# Reading a nanobody interface with an Aeromonas helix-turn-helix protein

The starting design is a nanobody (VHH) of 118 residues, and the calculation finds no reliable way to seat it on its target, a helix-turn-helix domain-containing protein from Aeromonas.

Starting design: EVQLVESGGGVVQPGGSLRLSCAASGFTLSKYIMYWYRQAAGIERELIATIQSNGDTLYVDSVKGRFTISRDNSENTMYLQMNSLRAEDTGLYYCARQRGRTSSTMYWGQGTLVTVSS

Target: MKEETTMSDEEIYFPNEVIWLQFEQGLSLLAAWRGNRGLSQAELADRLGISLGELVVMEQPDYQLTRQQLALLAEALNIQHEHLTD

Backbone model:
Amino acid sequence: MKEETTMSDEEIYFPNEVIWLQFEQGLSLLAAWRGNRGLSQAELADRLGISLGELVVMEQPDYQLTRQQLALLAEALNIQHEHLTD
Amino acid sequence: EVQLVESGGGVVQPGGSLRLSCAASGFTLSKYIMYWYRQAAGIERELIATIQSNGDTLYVDSVKGRFTISRDNSENTMYLQMNSLRAEDTGLYYCARQRGRTSSTMYWGQGTLVTVSS
Repeated sequence: MKEETTMSDEEIYFPNEVIWLQFEQGLSLLAAWRGNRGLSQAELADRLGISLGELVVMEQPDYQLTRQQLALLAEALNIQHEHLTD
Repeated sequence: EVQLVESGGGVVQPGGSLRLSCAASGFTLSKYIMYWYRQAAGIERELIATIQSNGDTLYVDSVKGRFTISRDNSENTMYLQMNSLRAEDTGLYYCARQRGRTSSTMYWGQGTLVTVSS
């Protein structure tokens, strides 16, 4: 419990738009972040060097991102990988 | 194991107030984004309010200014203060926690019934 008292305040918080996209519009967390960043699926797929179809699969609910996918997404979306992991 | 138990529902007249509680066990409530939902008869549950670990709150427009979400970390409990209640606020109120940040499913409480009747 000691970690809780330090409050690591530089840690992970979510813009309200990401919460809205995820829970009001039913998007996956990845899709919510992409929407928050103003990117189309095609634009994000291009940044990642993958096909549009592969990104569509990655944006499905409960898809398990690999470590490589997380690293690429964090860079492409300008977020920390903790924004996309449990 | 994760459990959420809502309480504080009841019957009130329009303009009245209620405070709902969500007692959490099996996790530290202040470490998670916590949610209040409500469900009127015959419609889908709707999100009404959230509180993040840093204390940031979000309210839907229909309750903004009337409802206040808060928590008491020493009691591991979240609250929903509902003021200026209206007939359309009638419904079953649930607290929730996402099962994991990447998950599409929630841990739900059993719900507590709020009836606003003239």

All structures and binding effects here are computed, and experiments would be needed to confirm them. Residues are numbered sequentially along each chain, without an antibody numbering scheme. Each step changes the binder and compares the result with the parent sequence, meaning the best design so far. CDR1, CDR2 and CDR3 are the binder's variable loops.

## 1. K31H

Problem: What does K31H, lysine to histidine in CDR1, do to predicted binding?

Solution: Predicted binding is essentially unchanged, and the parent sequence stays. A long, positive side chain becomes a shorter, mostly neutral ring, but neither version settles on the target, so there are no dependable contacts to compare.

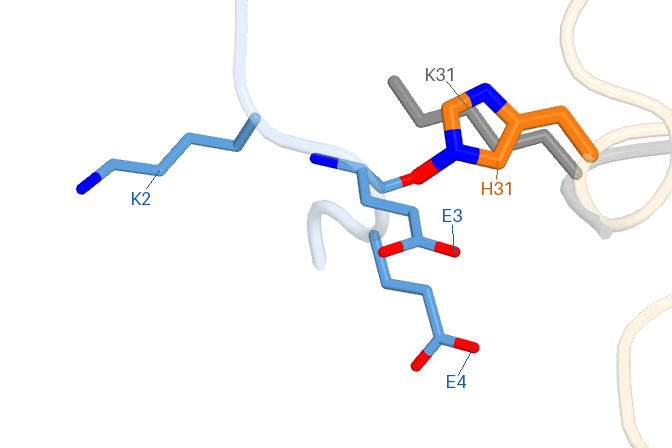
K31H with target K2, E3 and E4; close-ups show the old side chain in gray, the new one in orange and target residues in blue. These views use one predicted model apiece and draw its polar contacts as dashes; only those that persist from model to model count as bonds in the text.

## 2. Q98R

Problem: Q98R puts a positive charge in CDR3. How does the design fare?

Solution: The calculation has no real preference, so Q98 remains. The arginine lies against target F23, whereas the glutamine has no reliable placement. Arginine can pair well with an aromatic ring, but this contact brings no predicted advantage.

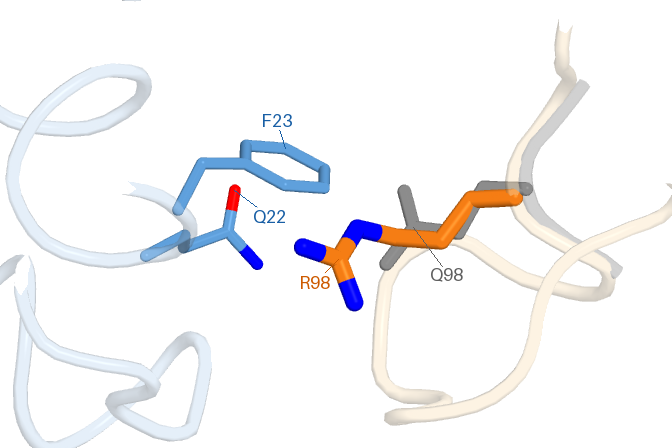
Q98R with target Q22 and F23.

## 3. S103K

Problem: What follows from S103K, which replaces a small CDR3 serine with lysine?

Solution: Predicted binding is about the same, and the change is not kept. The serine has no defined partner, while the lysine forms a salt bridge with target D86. Exposed charges give up favorable contact with water when they pair, which may offset the attraction.

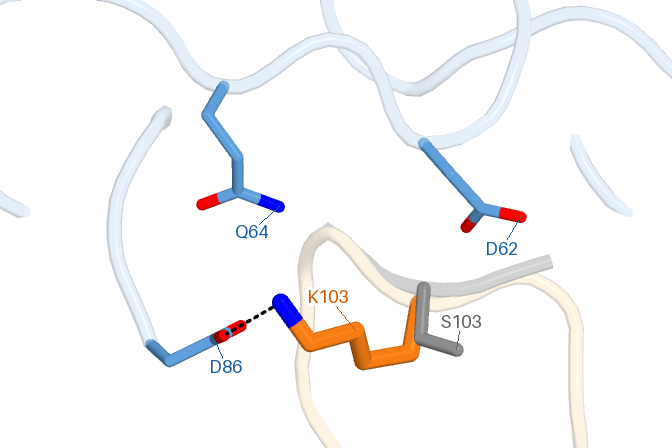
S103K with target D62, Q64 and D86.

## 4. S103T

Problem: S103T keeps the hydroxyl and adds a methyl group. What is the effect?

Solution: The change is predicted to impair binding, so serine stays. Threonine branches close to the backbone and might restrict the loop's shape. With neither version reliably placed, however, contacts cannot explain the loss.

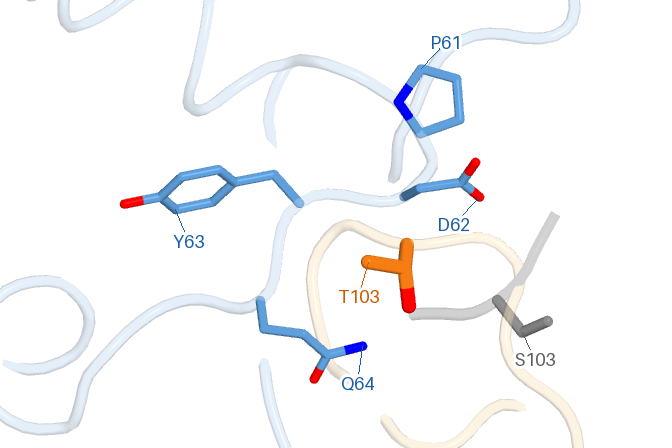
S103T with target P61, D62, Y63 and Q64.

## 5. S103D

Problem: How does a negative charge at the same position, S103D, compare?

Solution: Predicted binding is effectively unchanged, and the parent sequence stands. The binder's placement is uncertain before and after. Since lysine and aspartate both perform like serine, charge here seems to matter little in this background.

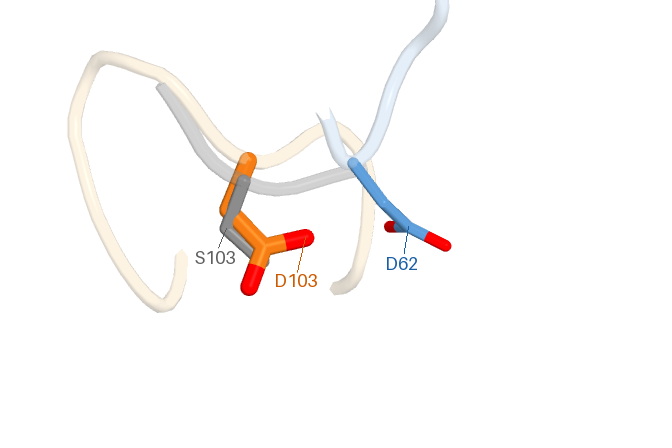
S103D with target D62.

## 6. S104E

Problem: What happens when S104E puts glutamate one position further along CDR3?

Solution: The change is neither favored nor disfavored by the calculation, and S104 is retained. The longer, acidic side chain leaves the binder as unsettled on the target as before.

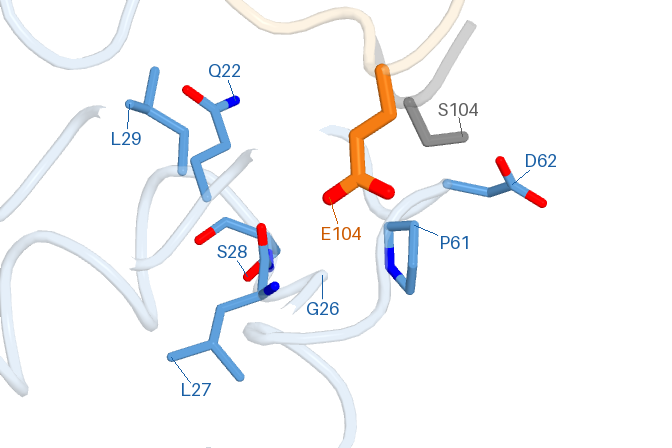
S104E with target Q22, G26, L27, S28, L29, P61 and D62.

## 7. L58M

Problem: L58M trades a branched hydrophobic side chain in CDR2 for a more flexible one. Does it matter?

Solution: Predicted binding stays level, so the parent sequence keeps leucine. Neither residue gives a well-defined complex, which limits what this comparison can teach about the position.

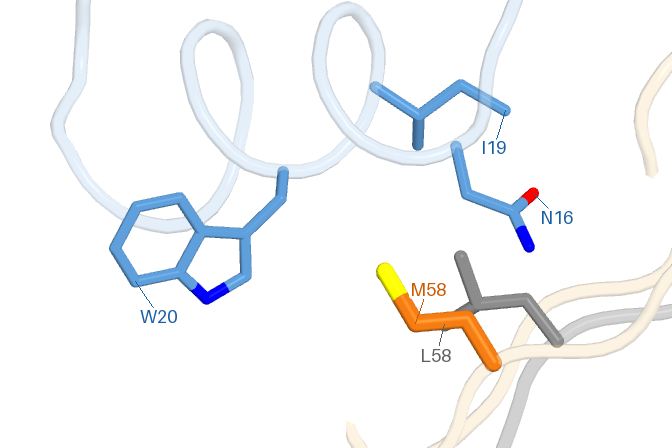
L58M with target N16, I19 and W20.

## 8. S53G

Problem: S53G removes a side chain from CDR2. How does the calculation respond?

Solution: Predicted binding is improved, and S53G enters the parent sequence. The previously unsettled binder now takes a defined position, with G53 just grazing target Y13. So slight a contact is unlikely to explain the gain. Glycine takes little room and allows unusual backbone angles, so it may let neighboring residues fit the target.

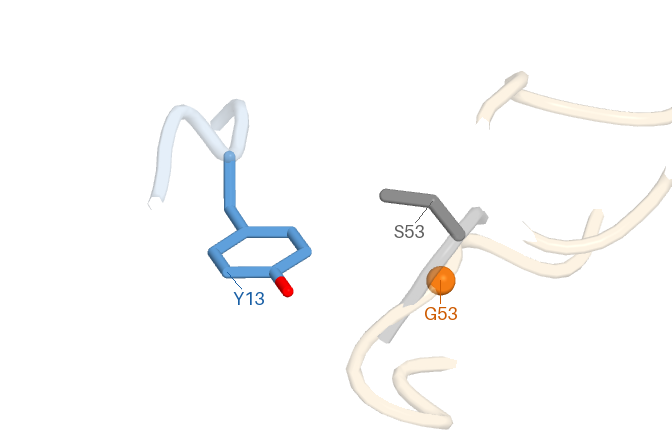
S53G with target Y13.

## 9. L58D + G100Y

Problem: What is the combined effect of L58D + G100Y, an acid in CDR2 and an aromatic ring in CDR3?

Solution: The pair is predicted to stabilize the complex, and both changes are carried forward. D58 rests against target N16 and W20, as leucine does, and Y100 only brushes target D86, as glycine does. Elsewhere, binder Y35 gains contact with target I19. That hydrophobic packing may contribute, but neither change can be credited alone.

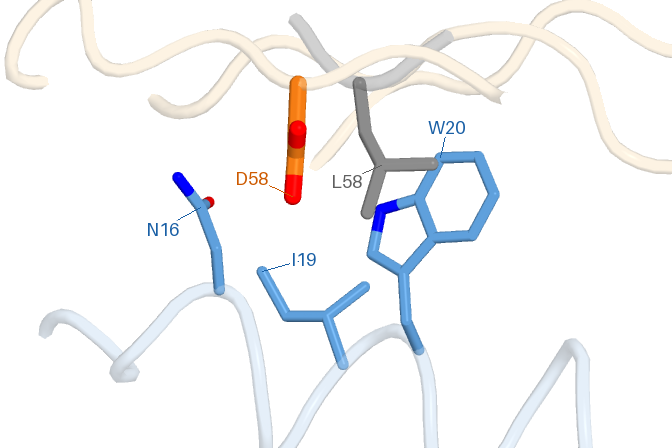
L58D with target N16, I19 and W20.

## 10. T28S

Problem: T28S takes a methyl group out of CDR1. What does that do?

Solution: Predicted binding is about the same, and T28 stays. Neither threonine nor serine makes a lasting contact with the target, which fits a conservative change outside the interface having little effect.

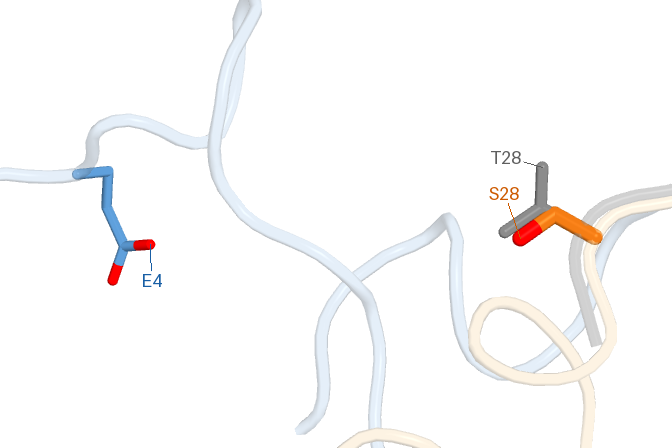
T28S with target E4.

## 11. T28K + Q52M

Problem: T28K + Q52M adds a charge to CDR1 and swaps a CDR2 amide for a nonpolar side chain. What is the result?

Solution: Predicted binding is far weaker, and both changes are dropped. In the parent sequence, Q52 lies against target Y13, F14 and I19 and hydrogen-bonds to the F14 backbone, while T28 has no steady partner. The variant loses its defined placement altogether. Methionine cannot replace the amide's hydrogen bond, making Q52M the likelier cause, although this step does not separate it from T28K.

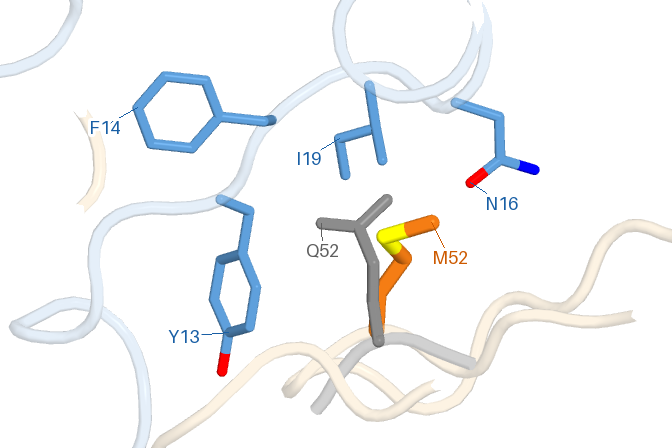
Q52M with target Y13, F14, N16 and I19.

## 12. D56L

Problem: How does D56L, from acidic to hydrophobic in CDR2, affect the complex?

Solution: It is predicted to destabilize the complex, so D56 remains. Aspartate makes only glancing contact with target N16, and leucine merely skims F14 and N16. Binder D58 gains a hydrogen bond to target W20, but Y35 loses its packing with target I19 and the T57 backbone loses its hydrogen bond to target N16. Leucine appears to disturb its neighbors while finding little to bury itself against.

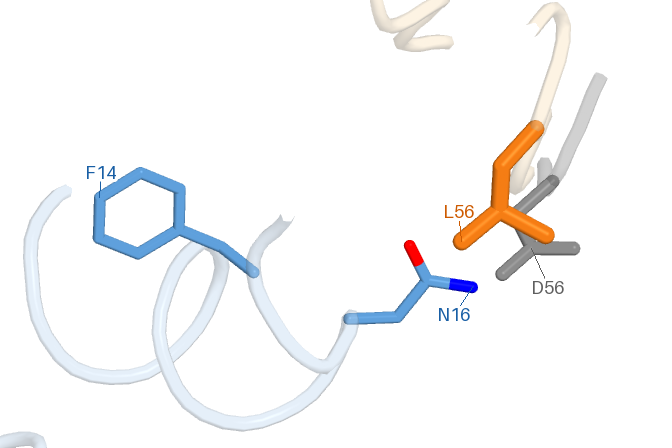
D56L with target F14 and N16.

## 13. D58G

Problem: D58G leaves position 58 without a side chain. What happens?

Solution: The change is favored by the calculation and joins the parent sequence. Aspartate sits against target N16 and W20, whereas glycine hardly reaches them, and the binder's R101 backbone loses a hydrogen bond to target Q22. These losses do not explain the gain. One possibility is that holding a charged group beside tryptophan, partly away from water, costs more than its contacts return.

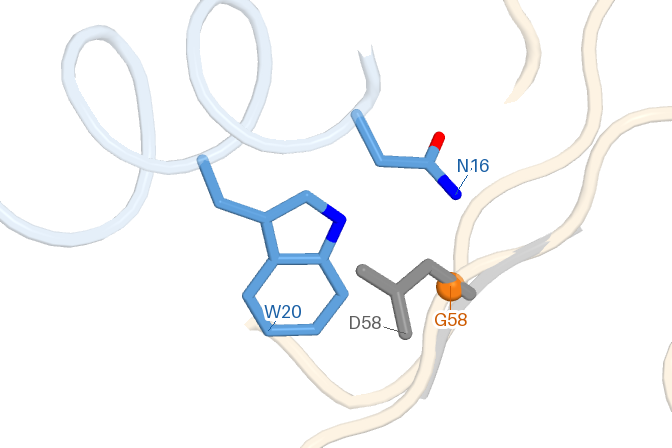
D58G with target N16 and W20.

## 14. Y100L

Problem: What does Y100L, from aromatic to aliphatic in CDR3, do?

Solution: Predicted binding is practically unchanged, and the parent sequence keeps tyrosine. In this background Y100 leans on target D86, and leucine does the same. The ring therefore seems to offer nothing special beside this acidic residue.

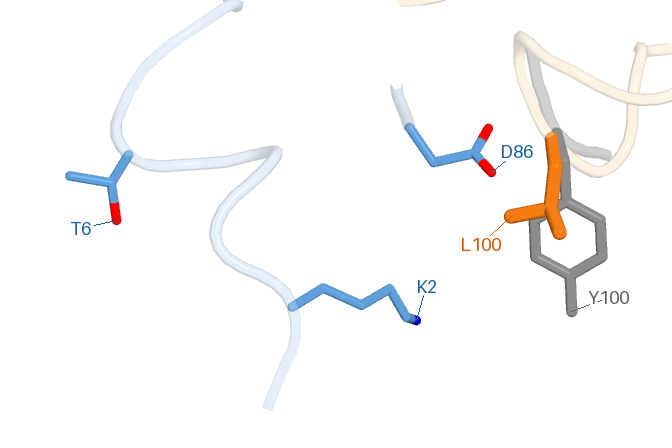
Y100L with target K2, T6 and D86.

## 15. M106Y

Problem: M106Y replaces a flexible CDR3 side chain with a rigid ring. How does it fare?

Solution: Predicted binding is reduced, so methionine stays. Both residues press against target F23, and tyrosine adds a hydrogen bond to its backbone. Binder Y37 and T50 gain packing with target F23 and I19, respectively, and Q98 gains a hydrogen bond to target Q22.

However, Q98 comes away from F23, and binder R101 loses both its hydrogen bond to the target E82 backbone and its packing with T85. The bulkier ring may shift CDR3, trading valuable contacts for less useful ones.

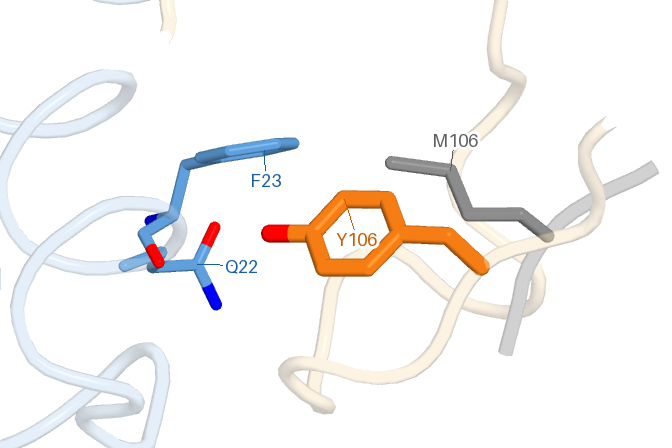
M106Y with target Q22 and F23.

## 16. N54V

Problem: What follows when N54V puts a branched, nonpolar residue in CDR2?

Solution: The change is strongly disfavored by the calculation and is discarded. N54 lies against target Y13, while valine keeps no steady target contact. Binder D56 now contacts and hydrogen-bonds to Y13, and I33 meets target F14, but T50 loses its hydrogen bond to target W20. Asparagine readily adopts turn geometries that valine resists, so the loop may be changing shape.

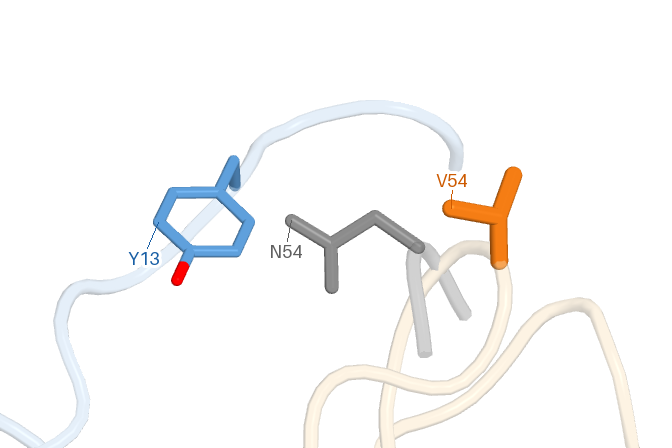
N54V with target Y13.

## 17. Y100T

Problem: Y100T puts a small, hydroxyl-bearing residue in place of the CDR3 ring. What is the effect?

Solution: Predicted binding is much stronger, and the variant becomes the parent sequence. Where tyrosine simply rests against target D86, threonine hydrogen-bonds to it. Binder T102 gains packing with target L29 and L84, and I33 with target F14, although R101 loses its packing with target T85. Since leucine makes no difference here, the likely advantage is a compact side chain whose hydroxyl meets D86 while letting the loop settle closer.

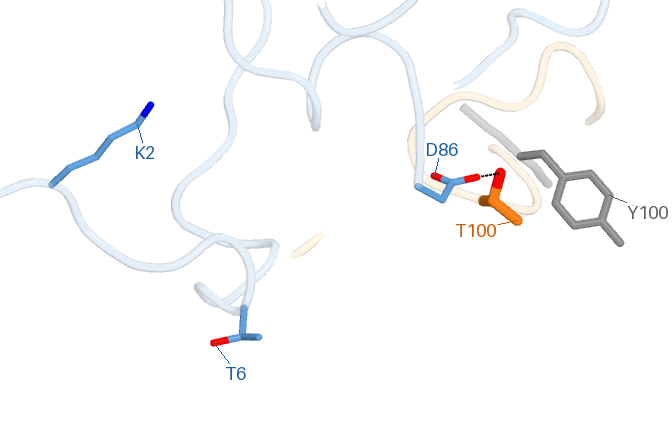
Y100T with target K2, T6 and D86.

## The best design

The variant from step 17 is the best of the series. It differs from the start by S53G + L58G + G100T, has far stronger predicted binding, and forms a confidently modelled interface.

Final sequence: EVQLVESGGGVVQPGGSLRLSCAASGFTLSKYIMYWYRQAAGIERELIATIQGNGDTGYVDSVKGRFTISRDNSENTMYLQMNSLRAEDTGLYYCARQRTRTSSTMYWGQGTLVTVSS

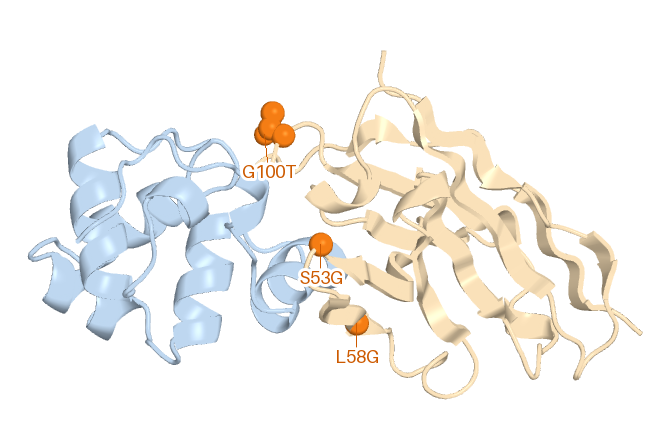
The whole final complex, with the target in pale blue, the binder in pale orange and the side chains that differ from the start as orange spheres.

## What this target wants from a binder

The predictions favor hydrophobic and aromatic cover for the target's helical I19, W20 and F23. Binder I33 and Y35 meet I19, while framework L47 and V60 lie against W20, to which T50 adds a hydrogen bond. Y35, L47, Q98 and M106 surround F23, with flexible methionine preferred to tyrosine at 106.

Around target Y13, F14 and N16, they favor polar CDR2 residues. Q52 supplies an amide that bonds to the F14 backbone, N54 lies against Y13, and the T57 backbone bonds to N16. Glycine is preferred to serine at 53 and to aspartate at 58. Hydrophobic replacements at 54 and 56 are disfavored, and probably at 52, where the evidence comes from a paired change.

At the target's C-terminal end, they favor hydrogen-bonding residues in CDR3. The short hydroxyl side chains of T100 and T102 both engage D86, and T102 also fits against target L29 and L84. The long side chain of R101 reaches the backbone of target E82 and T85 and lies along I12 and F14.

The predictions give little reason to add charge or bulk merely to gain a contact: the salt bridge from binder position 103 brings no benefit in the starting background, and the extra hydrogen bond from 106 accompanies weaker predicted binding. They favor compact residues at 53, 58 and 100, with the surrounding packing and hydrogen bonds preserved.